# A nanobody against flatfish lysozyme g

The target is lysozyme g from Pleuronectoidei: MTYGGIVVITDSGASWHTAEHYKLTCQGVDACRTIAKTHSERIRNYKTEIEGVGRIYGIESTLTAAISSRESRARYVVHDGWEDWNPSRQAYNAWGLMQVDVNPNGGGHTARGEWDSVEHLCQATEILVYFIDQIRKKISDLSKEQQLKGAIAAYNAGDRKVHSYAKVEENTTGIDYSDDGVGRAEWYEHNRFNG

The starting nanobody, numbered sequentially like the target: QVQLVESGGGLVQAGGSLRLSCAASESISSLYFVGWFRQAPGPEREFVATIFLDDGATYYRNSVKGRFTISRDNAKNTVYLQMNNMKPEDTAVYYCAAAKERYSYGTKLYDYWGQGTQVTVSS

Modelled complex:
């Protein structure tokens, strides 16, 4: 485990706003676990690929599963794998299971591979590894687990928008991205992908 | 340090089969994973298949799944790519590449690359 353990990260789960989006009557840890379970059948379809990519990059595969669940509901997103239309560019900003940001004024990546491919998952995971390094450099005295949680937040909001660990969620979607992500990953860890 | 040499490329008819070999100058058991890549004239080199050398687990590009098989022979220090039911779009220079360990930010994903072997699939 190069980048810390997901199950030892403290999290508060999904915010009410995220839970409401899924029409749940609960929030917090119960909500993120319910959502993870709802997407688990689709996640299992990619188990082999998700596990392989995690081994390549030293990232827990359950985290890749959680991000796919949060970003695309582990499914073929609208518009042929594309999402997040930008009227000024006349183009979509996000691609694939893990919604890689191709906006030149944002992440600026060039999408690799099909929306659910090993190439896509590798690209997205390498971006997460990049954010781990950026959070480590930007915020001193974080544990490896704190660096990982900060990087999960940065995956959503960009590392420029992650100012401190105490306020790690302040600029994330739903103000819960890393809390929800860690909570879903924890559920996948305890309920692991069937072979 | 570790040298990788591909062989087995050539011309094949659509629907045919071809087997590529990637011979390593040292024991492949010292490597973490080996991959096959291909590059058609023009743009980018694309992923084809990966094998992890500790347990033999394999992963494939979607378009070759069910048609191509990556495998290894530790005694011969060789990784293979068996390509069946070949299509014209499989035409490319095929490269093997190897990594000694998992990716670390700021380093190359693959430590060693072969020189490539041409595969041509005619209609």
């Amino acid at each position: 485990m190069t980048y810390g353990g997901i199950v030892v990260i403290t999290d508060s789960g999904a915010s009410w706003h995220t839970a409401e989006h899924y029409k749940l009557t609960c929030q917090g840890v119960d909500a993120c676990r319910t959502i993870a379970k709802t997407h688990s059948e689709r996640i299992r379809n990619y188990k082999t690929e998700i596990e392989g990519v995690g081994r390549i990059y030293g990232i827990e595969s359950t985290l890749t599963a959680a991000i796919s669940s949060r970003e695309s509901r582990a499914r073929y997103v609208v518009h042929d794998g594309w999402e997040d239309w930008n009227p000024s560019r006349q183009a979509y900003n996000a691609w694939g299971l893990m919604q890689v940001d191709v906006n030149p004024n944002g992440g600026g990546h060039t999408a690799r591979g099909e929306w659910d491919s090993v190439e896509h998952l590798c690209q997205a995971t390498e971006i997460l590894v990049y954010f781990i390094d950026q959070i480590r450099k930007k915020i001193s005295d974080l544990s490896k687990e704190q660096q990982l949680k900060g990087a999960i937040a940065a995956y959503n909001a960009g590392d420029r928008k992650v100012h401190s660990y105490a306020k790690v969620e302040e600029n994330t979607t739903g103000i819960d991205y890393s809390d929800d992500g860690v909570g879903r990953a924890e559920w996948y860890e305890h309920n692991r992908f069937n072979g | 340090q570790v040298q990788l040499v591909e062989s087995g490329g050539g011309l094949v008819q659509a629907g045919g089969s071809l087997r590529l070999s990637c011979a390593a100058s040292e024991s492949i058991s010292s490597l973490y994973f080996v991959g096959w890549f291909r590059q058609a004239p023009g743009p980018e080199r694309e992923f084809v298949a990966t094998i992890f050398l500790d347990d033999g687990a394999t992963y494939y590009r979607n378009s070759v799944k069910g048609r191509f098989t990556i495998s290894r022979d530790n005694a011969k220090n060789t990784v293979y790519l068996q390509m069946n039911n070949m299509k014209p779009e499989d035409t490319a220079v095929y490269y093997c590449a190897a990594a000694k360990e998992r990716y670390s930010y700021g380093t190359k994903l693959y430590d060693y690359w072969g020189q490539g072997t041409q595969v041509t699939v005619s209609s």

Every structure and binding effect here comes from computation, not measurement.

## D55W, G106F and K108Y

The predicted effect of D55W, G106F and K108Y on binding is a large reduction against our reference, the best design so far, which here is the starting nanobody. The candidate has no reliable pose. D55, in CDR2, forms a salt bridge with target R55 that tryptophan cannot make, while G106 and K108, in CDR3, have no steady contact. The lost charge is a plausible culprit, but we cannot separate the mutations. None is kept.

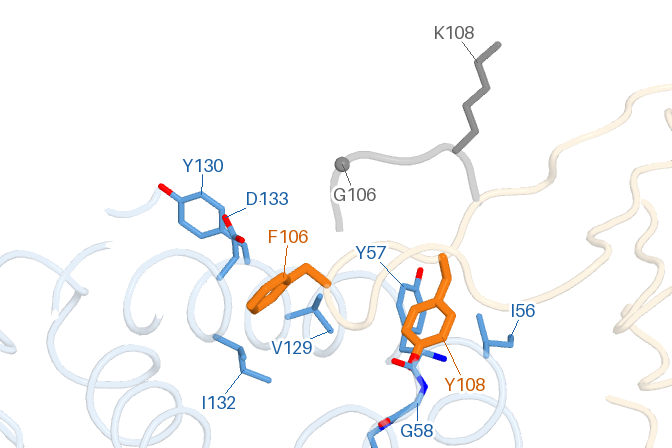
K108Y and G106F overlaid on the reference pose near target I56, Y57, V129 and Y130, with old side chains gray, new ones orange and target residues blue. These views use one predicted model apiece and draw its polar contacts as dashes; the description keeps to bonds found in a majority of the models.

## F52I and E101K

It seems that F52I and E101K, placed in the reference, favor predicted binding. In CDR2, F52 lies against target G52, R55 and I56, whereas the smaller isoleucine touches only R55. Position 101, in CDR3, has no steady contact with either charge, and its neighbor R102 loses a hydrogen bond to target T2. These contacts don't explain the gain, but both mutations go forward.

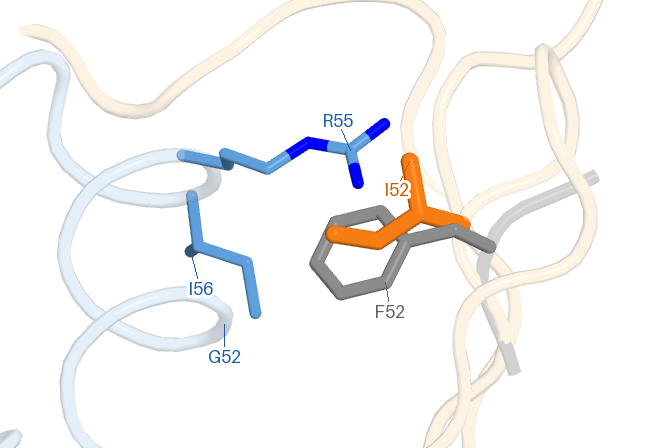
F52I beside target G52, R55 and I56.

## G106F

Now we change the binder by G106F alone. The predicted outcome is a steep decline, with no trustworthy pose. This CDR3 glycine has no steady contact to lose, so perhaps the loop, in this setting, needs its flexibility or small size. The reference stands.

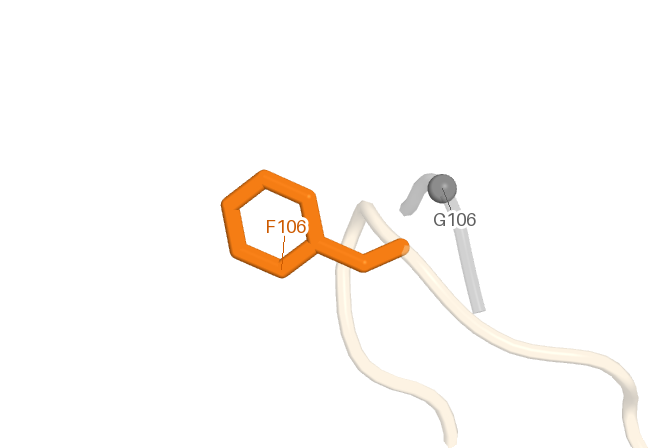
G106F overlaid on the reference pose, with no target residue close enough to draw.

## A57V and Y59H

Owing to A57V and Y59H, both in CDR2, the modelled complex weakens greatly, and its arrangement becomes uncertain. The binder's A57 only grazes target R55, while Y59 rests on target T48 and G52. Valine might crowd the first site, or the smaller, more polar histidine might cover the second poorly. We keep neither.

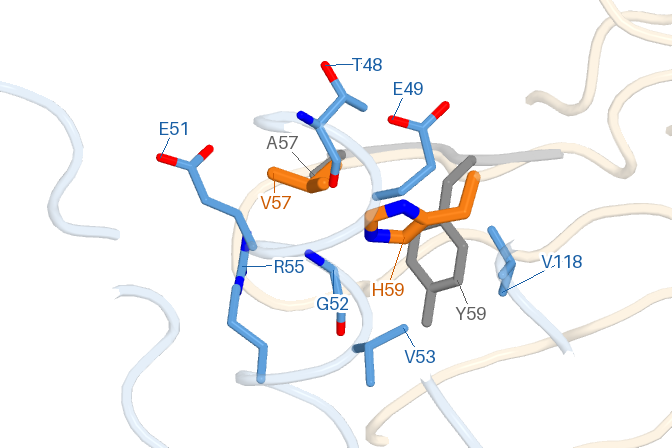
Y59H and A57V overlaid on the reference pose near target T48, G52, R55 and V118.

## Y32F, D55T and Y103F

Next, Y32F, D55T and Y103F versus the reference: predicted to be far weaker, with no dependable pose. Y32, in CDR1, hydrogen-bonds to the backbone of target R55, and D55 pairs with that arginine's charge. Y103, in CDR3, makes a backbone hydrogen bond with target I56 and lies against Y57, E126 and V129. Removing the tyrosine hydroxyls and the acid together may cost too much polar anchoring. The reference is unchanged.

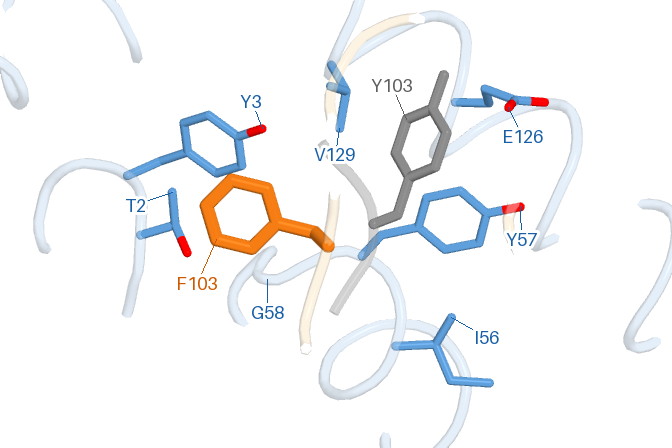
Y103F overlaid on the reference pose among target I56, Y57, E126 and V129.

## I52L, Y103F and Y105H

Under I52L, Y103F and Y105H, the interface is expected to become much weaker, and again the pose is unresolved. Leucine reshapes the CDR2 side chain touching target R55. In CDR3, position 103 loses its hydroxyl, and histidine replaces a tyrosine lying on target Y130 and D133. Y103F has now appeared in two steep declines, though never alone, so it is only a suspect. We drop this set.

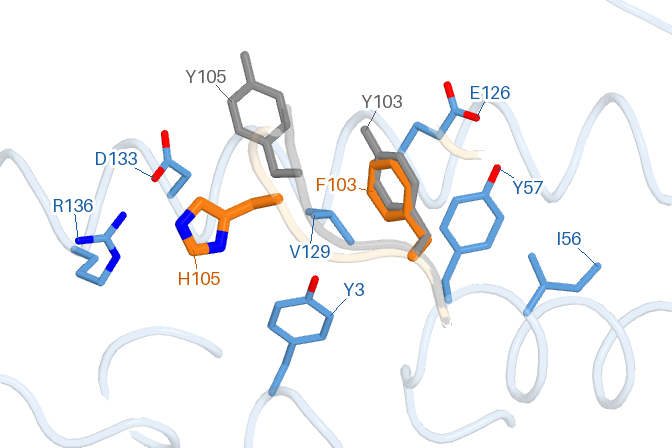
Y103F and Y105H near target I56, Y57, V129 and D133.

## T58A, Y59L and G106F

The effect of T58A, Y59L and G106F, judged against the reference, is a predicted improvement. In CDR2, position 58 only brushes target T48, before and after. L59 keeps the tyrosine's contacts with target T48 and G52 and adds V118, a natural hydrophobic partner. F106 makes no steady contact.

Elsewhere, the binder's I52 reaches target G52, and R102 settles on target I56 and Y57. Y103 loses its backbone bond and its contacts with Y57 and V129. This candidate becomes the reference, G106F included, so the cost of that mutation evidently depends on its neighbors.

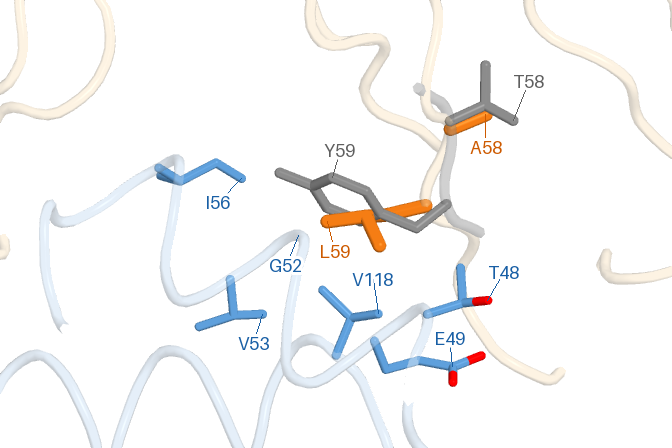
Y59L and T58A near target T48, G52 and V118.

## S104A

S104A, placed in the reference, seems inconsequential for predicted binding. This CDR3 serine barely reaches target Y3 and V129, and alanine skims those and T2. The hydroxyl apparently contributes little, and serine stays.

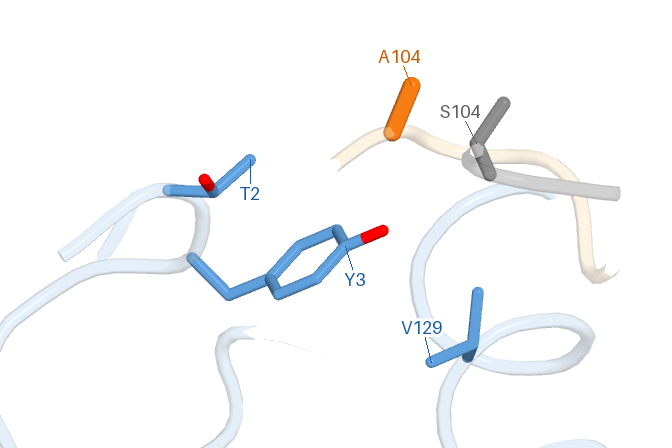
S104A beside target T2, Y3 and V129.

## L59E

We make a change in CDR2, L59E, and the computed outcome is a sharp decline, without a credible pose. Leucine covers target T48, G52 and V118. Glutamate would bring a charge onto that largely nonpolar patch, close to the target's acidic E49. We retain leucine.

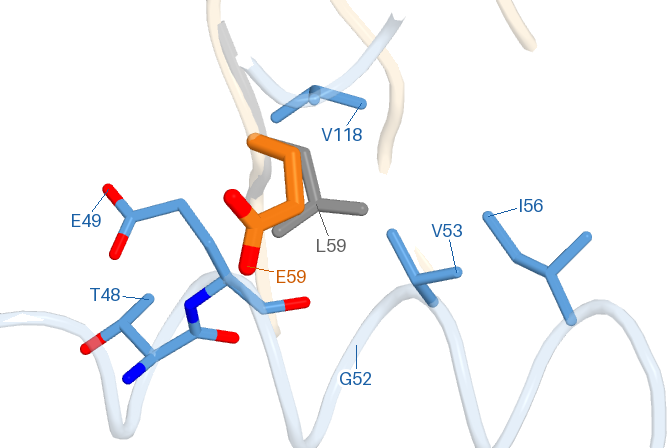
L59E overlaid on the reference pose near target T48, E49, G52 and V118.

## F106V and L109F

With F106V and L109F, both in CDR3, the modelled complex holds about as well as before. Neither residue at 106 makes steady contact. L109 touches target I56 and Y57, and phenylalanine keeps only I56. The binder's R102 also leaves Y57, but Y103 regains its backbone bond to I56 and lies against Y57 and E126. Gains and losses may cancel, and the reference stays.

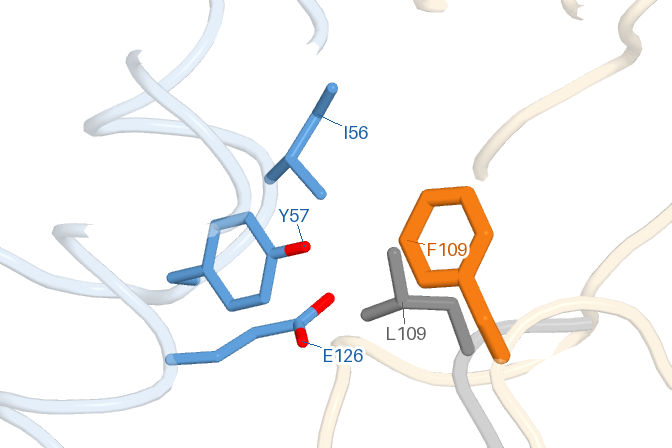
L109F beside target I56, Y57 and E126.

## I52Y and L109Y

I52Y and L109Y versus the reference: much weaker in the prediction. The binder's Y52 keeps its contacts with target G52 and R55, adds I56, and hydrogen-bonds to the G52 backbone. Y109 retains target Y57 but trades I56 for E126, and framework N62 loses its hydrogen bond to target E114. The larger rings may shift how the nanobody sits, and a new hydrogen bond is no guarantee of a gain. Neither mutation is kept.

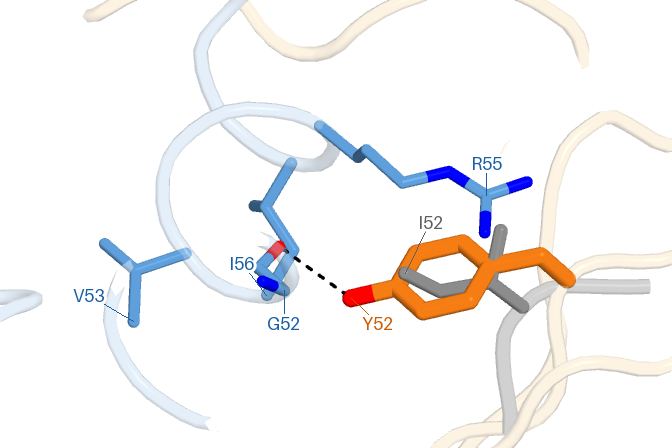
I52Y beside target G52, V53, R55 and I56.

## L59K

Under L59K, the predicted interface becomes far weaker, and no pose is convincing. We might expect lysine to pair with target E49, yet it fares poorly, as glutamate does. The patch formed by target T48, G52 and V118 probably disfavors either charge. Leucine remains.

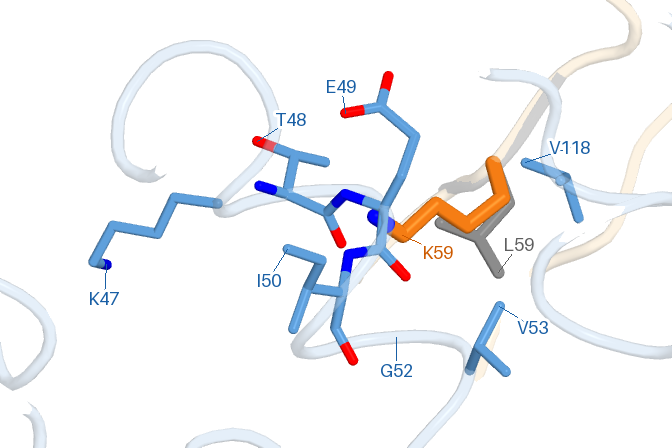
L59K overlaid on the reference pose near target T48, E49, G52 and V118.

## L59Y

The computed effect of L59Y, which restores the original residue, is a large reduction in binding, with the pose left in doubt. This isolates leucine's value in the present reference, and we keep it. Tyrosine is tolerated in the earlier designs with T58 and G106, so leucine's compact fit against target T48, G52 and V118 may matter especially once F106 is present.

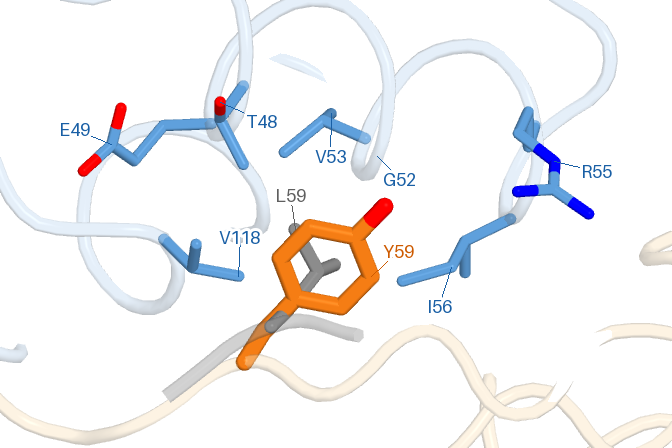
L59Y near target T48, G52, I56 and V118.

## F33G

F33G appears unfavorable to predicted binding. This CDR1 ring presses on target I56, and glycine leaves no steady contact. The binder's D54 also loses its salt bridge to target R55, and L109 loses touch with target Y57. The ring probably supports neighboring loops as well as covering I56, and it stays.

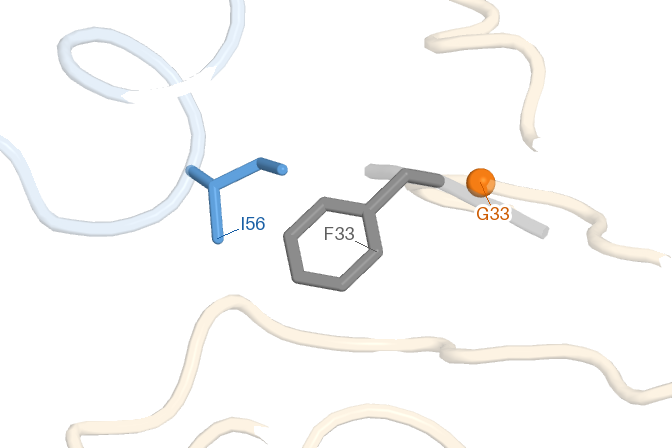
F33G beside target I56.

## Y105L

We change the binder in CDR3 with Y105L, and the predicted outcome is an improvement. In the current reference, Y105 no longer has a steady contact, whereas leucine nestles against target V129, Y130 and D133. Y103 recovers its backbone bond to target I56 and its contact with Y57, and L59 reaches target E49, although R102 leaves I56. The smaller hydrophobic side chain may seat the loop better against this helix. We carry it forward.

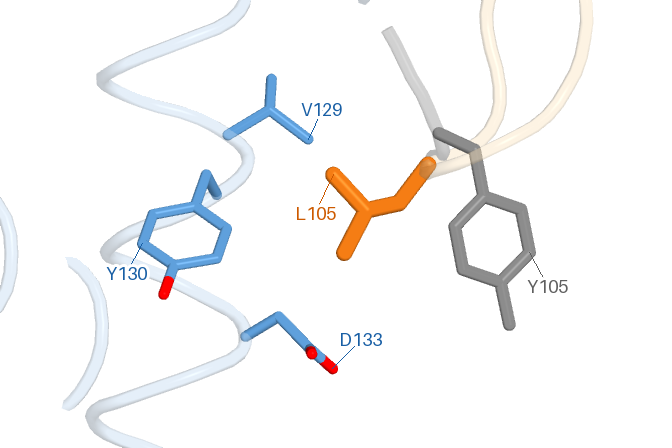
Y105L against target V129, Y130 and D133.

## What this target wants

The best design carries F52I, T58A, Y59L, E101K, Y105L and G106F. Its modelled interface is confident, and its predicted binding is far better than at the start.

Its sequence is: QVQLVESGGGLVQAGGSLRLSCAASESISSLYFVGWFRQAPGPEREFVATIILDDGAALYRNSVKGRFTISRDNAKNTVYLQMNNMKPEDTAVYYCAAAKKRYSLFTKLYDYWGQGTQVTVSS

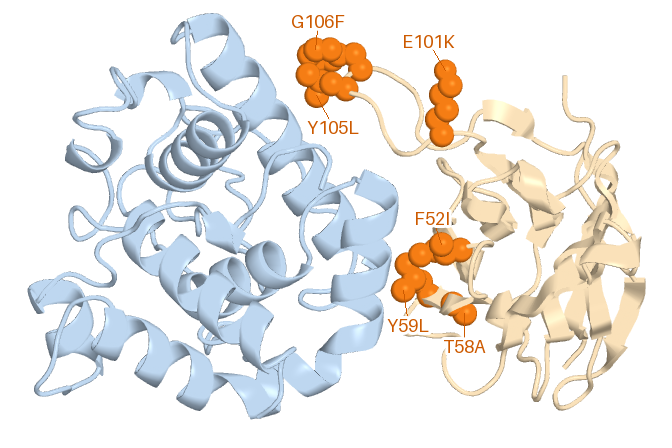
The final complex, with the target pale blue, the binder pale orange and side chains that differ from the start as orange spheres.

The predictions favor compact hydrophobic side chains on the target's helices: L59 over T48, G52 and V118, and L105 over V129, Y130 and D133. They also favor keeping the binder's F33 on target I56. Its Y103 and L109 cover target I56 and Y57, its I52 meets target G52 and R55, and F106 now touches target Y130.

The modelled interface also matches charges, though no mutation tests these pairs alone. The binder's D54 and D55 meet target R55, while framework R61 and K65 meet target E119 and E49. Framework F47 adds packing on target V118 and E119, and N62 hydrogen-bonds to target E114 and D116.

The predictions argue against a charge at binder position 59, a return to tyrosine there, or glycine at 33. Paired tyrosines at 52 and 109 also fare badly, as do the combinations that remove D55 or the Y103 hydroxyl. And they favor phenylalanine at 106 only in a design that also has L59.